Client: The target is a THD domain-containing protein from the sharks and rays (Elasmobranchii): MKYNAAGYLVIPTNGIYFIYAQVTFKCLQDCSKLVQQFFVSIFKKNNHYQDPEVLLKSYVRPQAKGDDFLKISTYQGGAFKLYADDHMYVEVPKNSRISVHEQETYFGAFLLEPSASD

My starting design is a 67-residue minibinder: EETMRLNAFSYILPSPDGTPEIRANLFPPKEPGEIVEYRGIDARGRRVRVRARMLSDERVEILRVEN

Backbone model:
């Protein structure tokens, strides 16, 4: 276990990365009262930028027809030029209930192309 | 006020060519002092359970790692 981080996925080296996340939302009771869309935003920030930047955002609308239980997921991913120490994070609506099962809710990055300034 | 940031507990997936892939378990926000348990992968690719104490929104103290 190499990382001691909480709250962020930290980019280790410059390059083009594929960044992806899936969030699974769940509702256990009174699901017909859900009036707003769920969304998932992937951000980056670092010490050289003053404001966080949204890289990707996805939406999903819950529908609970006669059912007091539902799970609904949204996945997104894309390629981005990122720099060492970029802090990647995910935001969702406040008070969302999410599944923490790693097969249903996950976040990751892999290097597509190293920086030319090796 | 209208959003919350999920805590990301990251680990490196090993690769034969040495190119890292970073994965993270996502959890609802945690407060400093809370004990959290999350799943990771050790250097040999085995699943492990990490028990940690939240120190801040960016750091944890690793208390125990077991398979």
């Amino acid at each position: 276990m190499k990382y001691n981080a909480a709250g962020y996925l930290v980019i280790p080296t410059n390059g083009i990365y594929f960044i992806y996340a899936q969030v699974t939302f769940k509702c256990l009771q009174d699901c017909s009262k859900l009036v707003q869309q769920f969304f998932v935003s992937i951000f980056k920030k670092n010490n050289h930028y003053q404001d966080p930047e949204v890289l990707l955002k996805s939406y999903v609308r819950p529908q609970a027809k006669g059912d007091d239980f539902l799970k609904i997921s949204t996945y997104q991913g894309g390629a981005f030029k990122l720099y060492a120490d970029d802090h990647m994070y995910v935001e969702v609506p406040k008070n969302s209930r999410i599944s923490v099962h790693e097969q249903e809710t996950y976040f990751g990055a892999f290097l597509l192309e190293p920086s030319a300034s090796d | 006020e209208e959003t919350m940031r999920l805590n990301a507990f990251s680990y490196i997936l090993p690769s034969p060519d040495g190119t890292p892939e970073i994965r993270a378990n996502l959890f609802p926000p945690k407060e400093p002092g809370e004990i959290v348990e999350y799943r990771g992968i050790d250097a040999r690719g085995r699943r492990v359970r990490v028990r940690a104490r939240m120190l801040s929104d960016e750091r944890v103290e690793i208390l125990r790692v077991e398979n």

How does it sit?

Consultant: The structures and effects I describe all come from computational prediction, not measurement. The binder's first strand pairs with the target backbone around V90 to K94, its second runs along target G7 and Y8, and its third pairs with target F107 and A109. Binder L6, I22 and L26 add hydrophobic packing.

Client: Could you give me your verdict on L26V with R39E: a help, a hindrance, or neither?

Consultant: A predicted hindrance. Binder L26 rests on target V90, T105 and F107, while the shorter valine reaches only T105. E39 puts a negative charge near target E102, which loses its salt bridge to binder R47. Either mutation could be responsible.

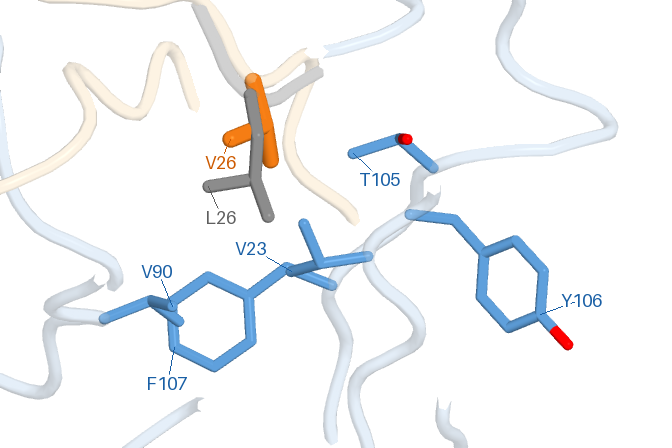
L26V near target V90, T105 and F107, with the old side chain gray, the new one orange and target residues blue. Throughout, dashed lines are the polar contacts of just the one model drawn; the text goes by what most predictions agree on, which may be fewer bonds.

Client: I wonder how P20I with F27Q affects recognition of the target.

Consultant: Predicted recognition improves, and this design becomes the baseline. Binder P20 only grazes the target, whereas I20 packs against target L111 and hydrogen-bonds to its backbone. Isoleucine has the backbone NH that proline lacks, which may extend the strand pairing. Q27 keeps the contact with target V100, though its share of the gain is unknown.

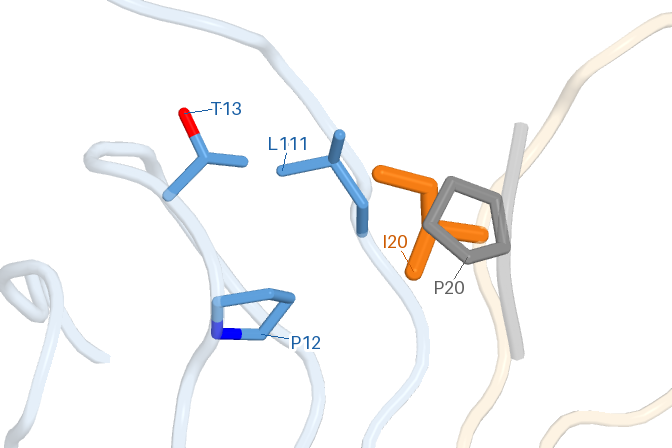
P20I beside target P12, T13 and L111.

Client: Suppose M4Q and Q27P are introduced. What happens to binding?

Consultant: It is expected to weaken sharply, with no reliable placement on the target. In the baseline, binder M4 lies against target V92 and K94 to S96, and Q27 against V100. Proline might disrupt the third strand, but this pair cannot separate the causes.

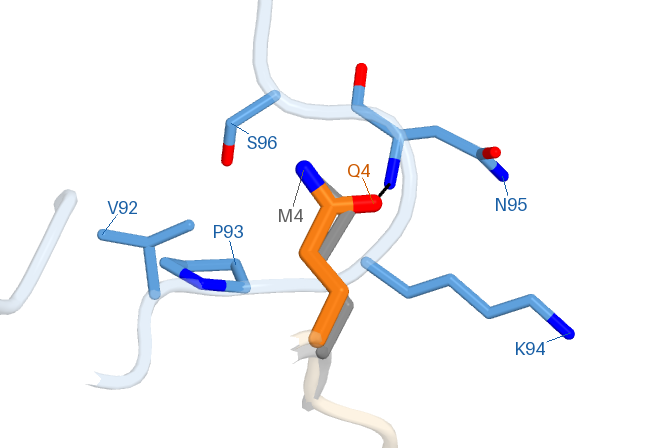
M4Q beside target V92, K94, N95 and S96.

Client: What is your verdict on A8L with I22V?

Consultant: A major hindrance, as modelled. Binder position 8 trades target Y8 for T105 while keeping F107. V22 loses isoleucine's packing on target L9 and P12 and its backbone bond to A109. Crowding at one site and underfilling at the other are both plausible.

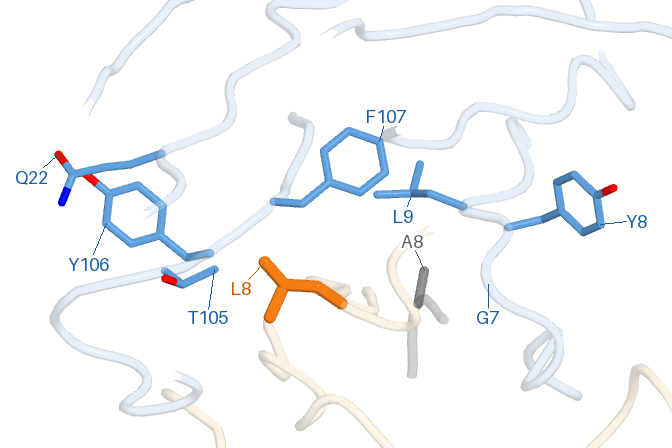
A8L among target Y8, T105 and F107.

Client: Help me understand the effect of M4Q with T19L.

Consultant: Predicted recognition looks essentially the same, so the baseline stands. Binder Q4 keeps the backbone bond to target V92, still packs there, and hydrogen-bonds to the backbone of N95. L19 merely brushes target L111. Glutamine seems tolerable, pointing to Q27P in the earlier collapse.

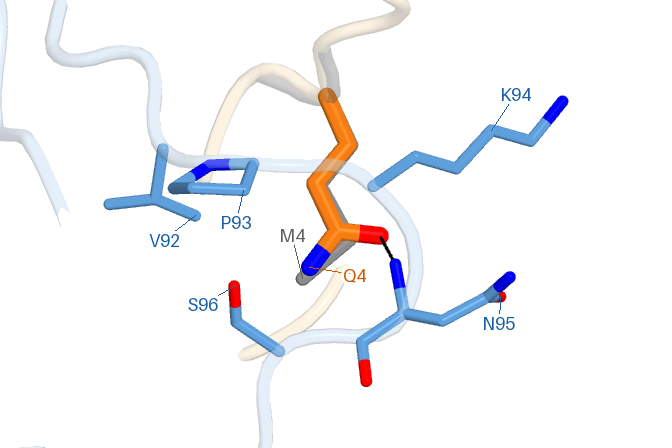
M4Q alongside target V92, K94 and N95.

Client: Suppose I combine T19L with Y38F?

Consultant: Probably little change in predicted binding, and neither is kept. Binder L19 again skims target L111, and either aromatic ring at position 38 hardly meets target N4. Both seem peripheral in this pose.

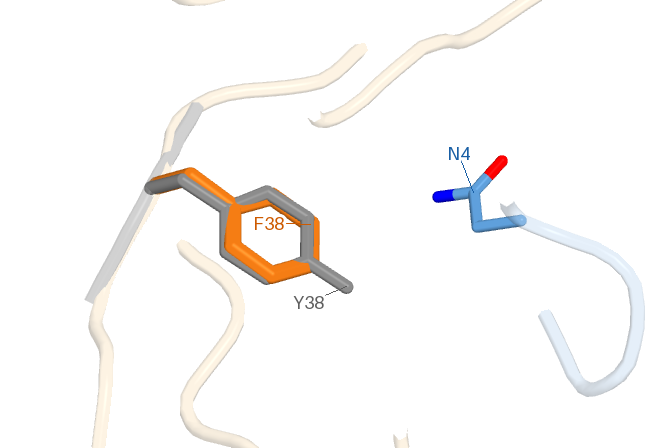
Y38F near target N4.

Client: Are N7R and Y38F a help, a hindrance, or neither?

Consultant: A predicted help, and both join the baseline. Binder N7 makes only glancing contact, but the longer arginine hydrogen-bonds to the backbone of target A5. Binder F38 now packs against target Y3, binder S10 pairs with target N4, and binder R39 forms a salt bridge with target E102. Since Y38F did little alongside T19L, I suspect arginine drives this, perhaps with the phenylalanine's help.

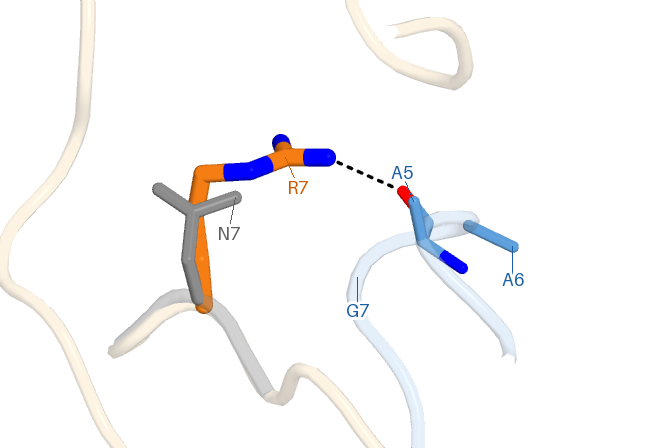
N7R beside target A5, A6 and G7.

Client: How do A24E and V50A affect recognition?

Consultant: It suffers badly in the prediction. Binder E24 keeps its backbone bond to target F107 but brings a charge against hydrophobic L9 and F107, which is probably costly. A50 gives up valine's packing on target M1, and binder I41 loses its backbone bond to target K2.

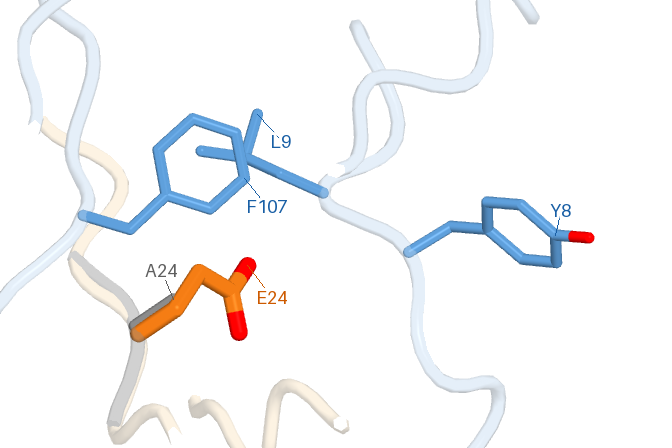
A24E near target Y8, L9 and F107.

Client: What would happen with R5F and L26S?

Consultant: Predicted binding falls steeply, and no convincing pose emerges. Phenylalanine cannot make binder R5's side-chain hydrogen bond to the backbone of target G7. Serine is small and polar where L26 covers target V90 and F107. Either loss could matter.

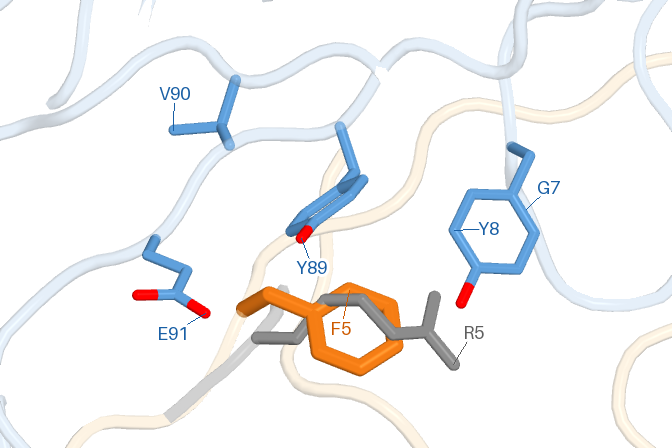
R5F near target G7, Y8 and Y89.

Client: Your verdict on F38M with I41H?

Consultant: A large predicted hindrance. Binder M38 still meets target Y3, but H41 lacks isoleucine's backbone bond to target K2, and binder V48 and V50 lose target M1. The hold on the target's N-terminus appears to loosen.

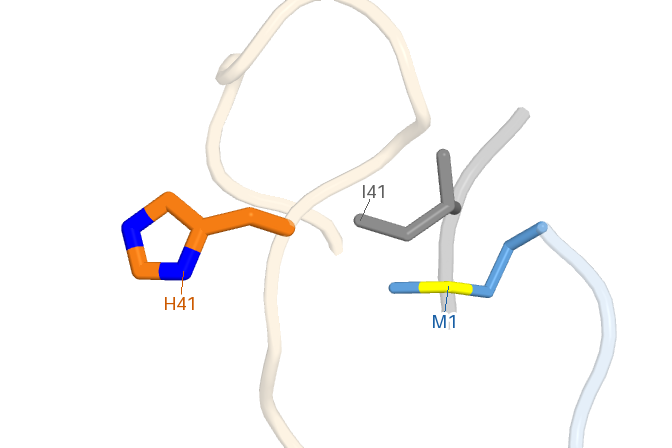
I41H near target M1, with the old binder laid onto the new pose.

Client: I wonder what T3W with A24I does to recognition.

Consultant: Modelled recognition suffers greatly. Binder T3 touches target F39 and hydrogen-bonds to E91, while tryptophan keeps only packing on E91. I24 retains the backbone bond to target F107, but its side chain shifts to L9. Both sites may prefer something small.

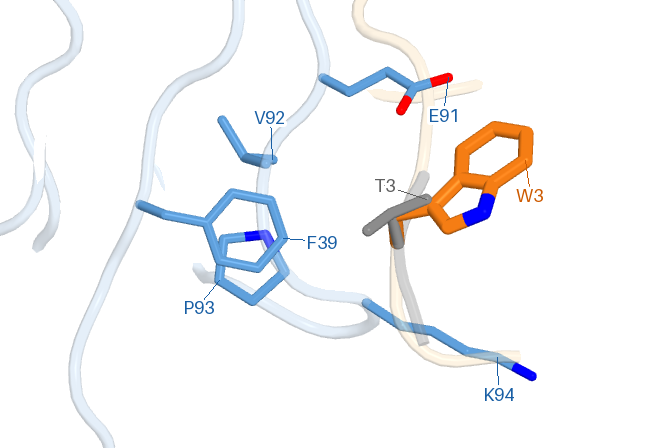
T3W beside target F39 and E91.

Client: Suppose S10K and I12L go in?

Consultant: Binding is expected to weaken considerably. Binder K10 still hydrogen-bonds to target N4, but L12 loses isoleucine's contact with target P12. Binder R7 and F9 also let go of target A5, suggesting that the second strand sits less well.

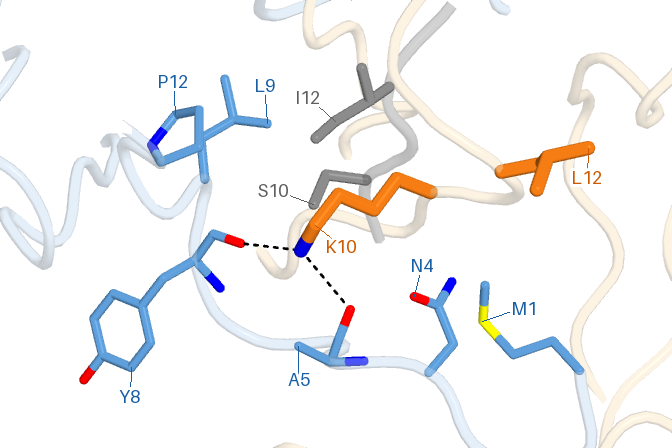
S10K and I12L near target N4, A5 and P12.

Client: Do M4I and R5N help or hinder?

Consultant: They hinder heavily, by prediction. Binder I4 keeps the pairing with target V92 but misses S96. N5 retains target Y89 while losing Y8 and the hydrogen bond to G7. Arginine's reach may be the larger loss, though neither mutation is isolated.

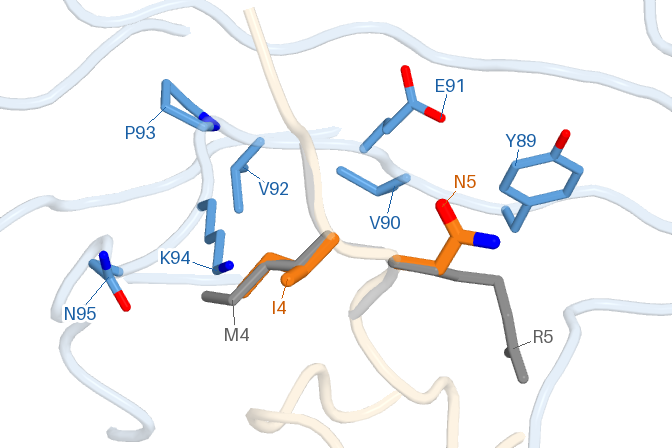
M4I and R5N along target Y89, V92 and K94.

Client: And the effect of T3E with R23H on recognition?

Consultant: Predicted recognition suffers. Binder E3 still packs against target F39 and E91, but threonine's hydrogen bond gives way to two neighbouring negative charges. Position 23 has only faint contact either way, so repulsion is the likelier explanation.

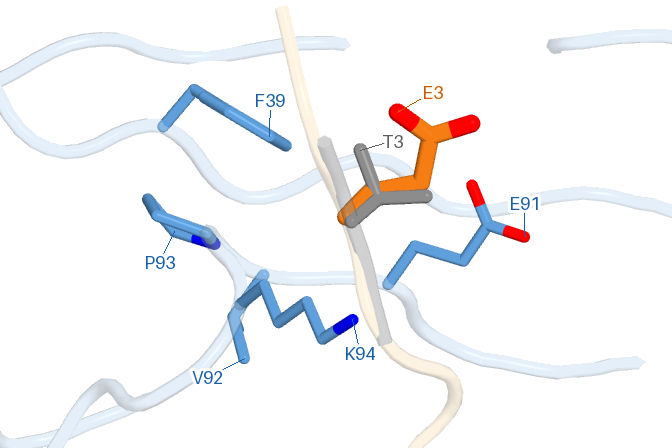
T3E next to target F39 and E91.

Client: What if I introduce I22W and I41F?

Consultant: Expect much weaker binding. Binder W22 keeps isoleucine's contacts and adds target Y17, so its contacts alone don't explain the drop. F41 loses the backbone bond to target K2, and binder V50 and V65 lose target M1, echoing the design containing I41H.

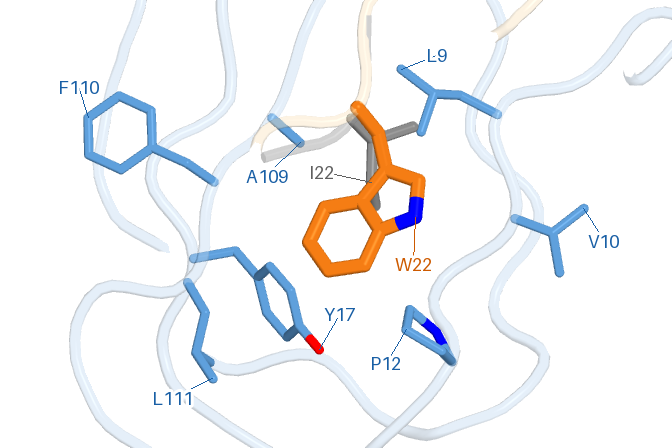
I22W among target L9, P12, Y17 and A109.

Client: How do you judge G40R with D42P?

Consultant: A severe hindrance in the prediction. Binder G40 and D42 hardly touch the target's N-terminus, and their replacements gain no firm contact. Yet the binder's hydrogen bonds to target N4 and A5 vanish. Added bulk or proline's rigidity may distort this fourth strand.

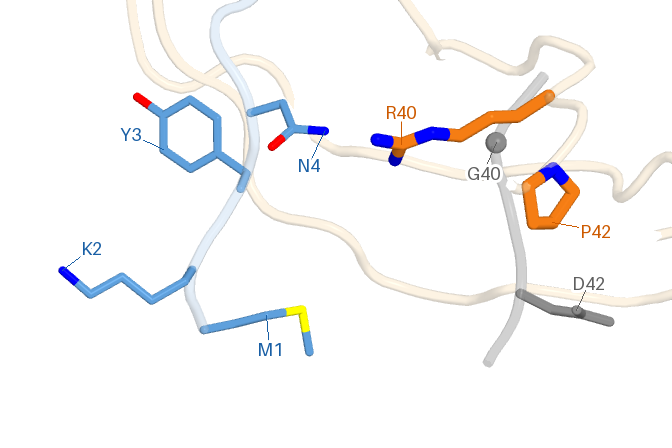
G40R and D42P near target M1, K2, Y3 and N4.

Client: How does recognition fare with T3D and L6N?

Consultant: It is predicted to suffer drastically, leaving no dependable pose. Binder D3 would bring another acid toward target E91, and N6 would put a polar amide where leucine packs against target V92 and I98. Both are plausible causes.

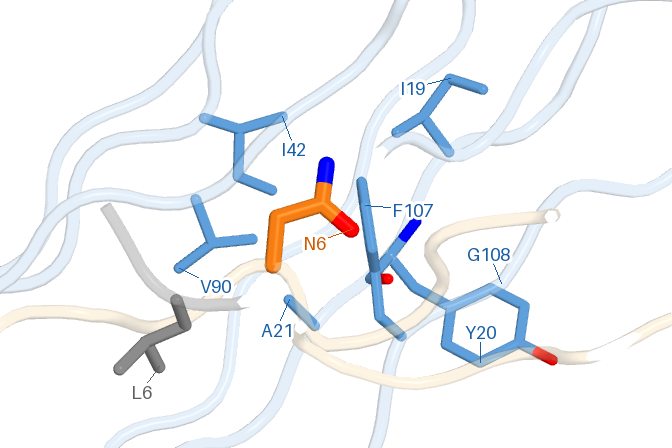
L6N near target V90 and F107, with the variant laid onto the earlier design's pose.

Client: Which design is best overall?

Consultant: The baseline carrying N7R, P20I, F27Q and Y38F. It is predicted to bind far better than the start, with a confidently modelled interface: EETMRLRAFSYILPSPDGTIEIRANLQPPKEPGEIVEFRGIDARGRRVRVRARMLSDERVEILRVEN

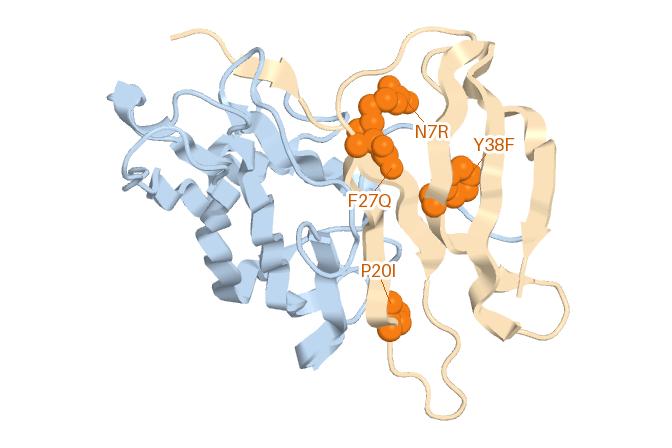
The final complex, with the target pale blue, the binder pale orange and side chains that differ from the start as orange spheres.

Client: So what does this target want from a binder?

Consultant: The predictions favor extensive backbone pairing: binder positions 2, 4 and 6 with target K94, V92 and V90; positions 20, 22 and 24 with target L111, A109 and F107; and positions 8, 10 and 41 with target G7, N4 and K2.

Among binder side chains, they favor leucine at 6 and 26, isoleucine at 12, 20, 22 and 41, and alanine at 8 and 24. Threonine at 3 suits target E91, and arginines at 5 and 7 reach the target backbone. F38 and V50 cover target Y3 and M1, while positions 4 and 19 allow some variation.

They argue against acids facing target E91 or E102, proline at binder 27 or 42, bulk at the small positions, and shortened or polar replacements for the packing residues. Because the mutations come in pairs, these individual preferences remain inferences.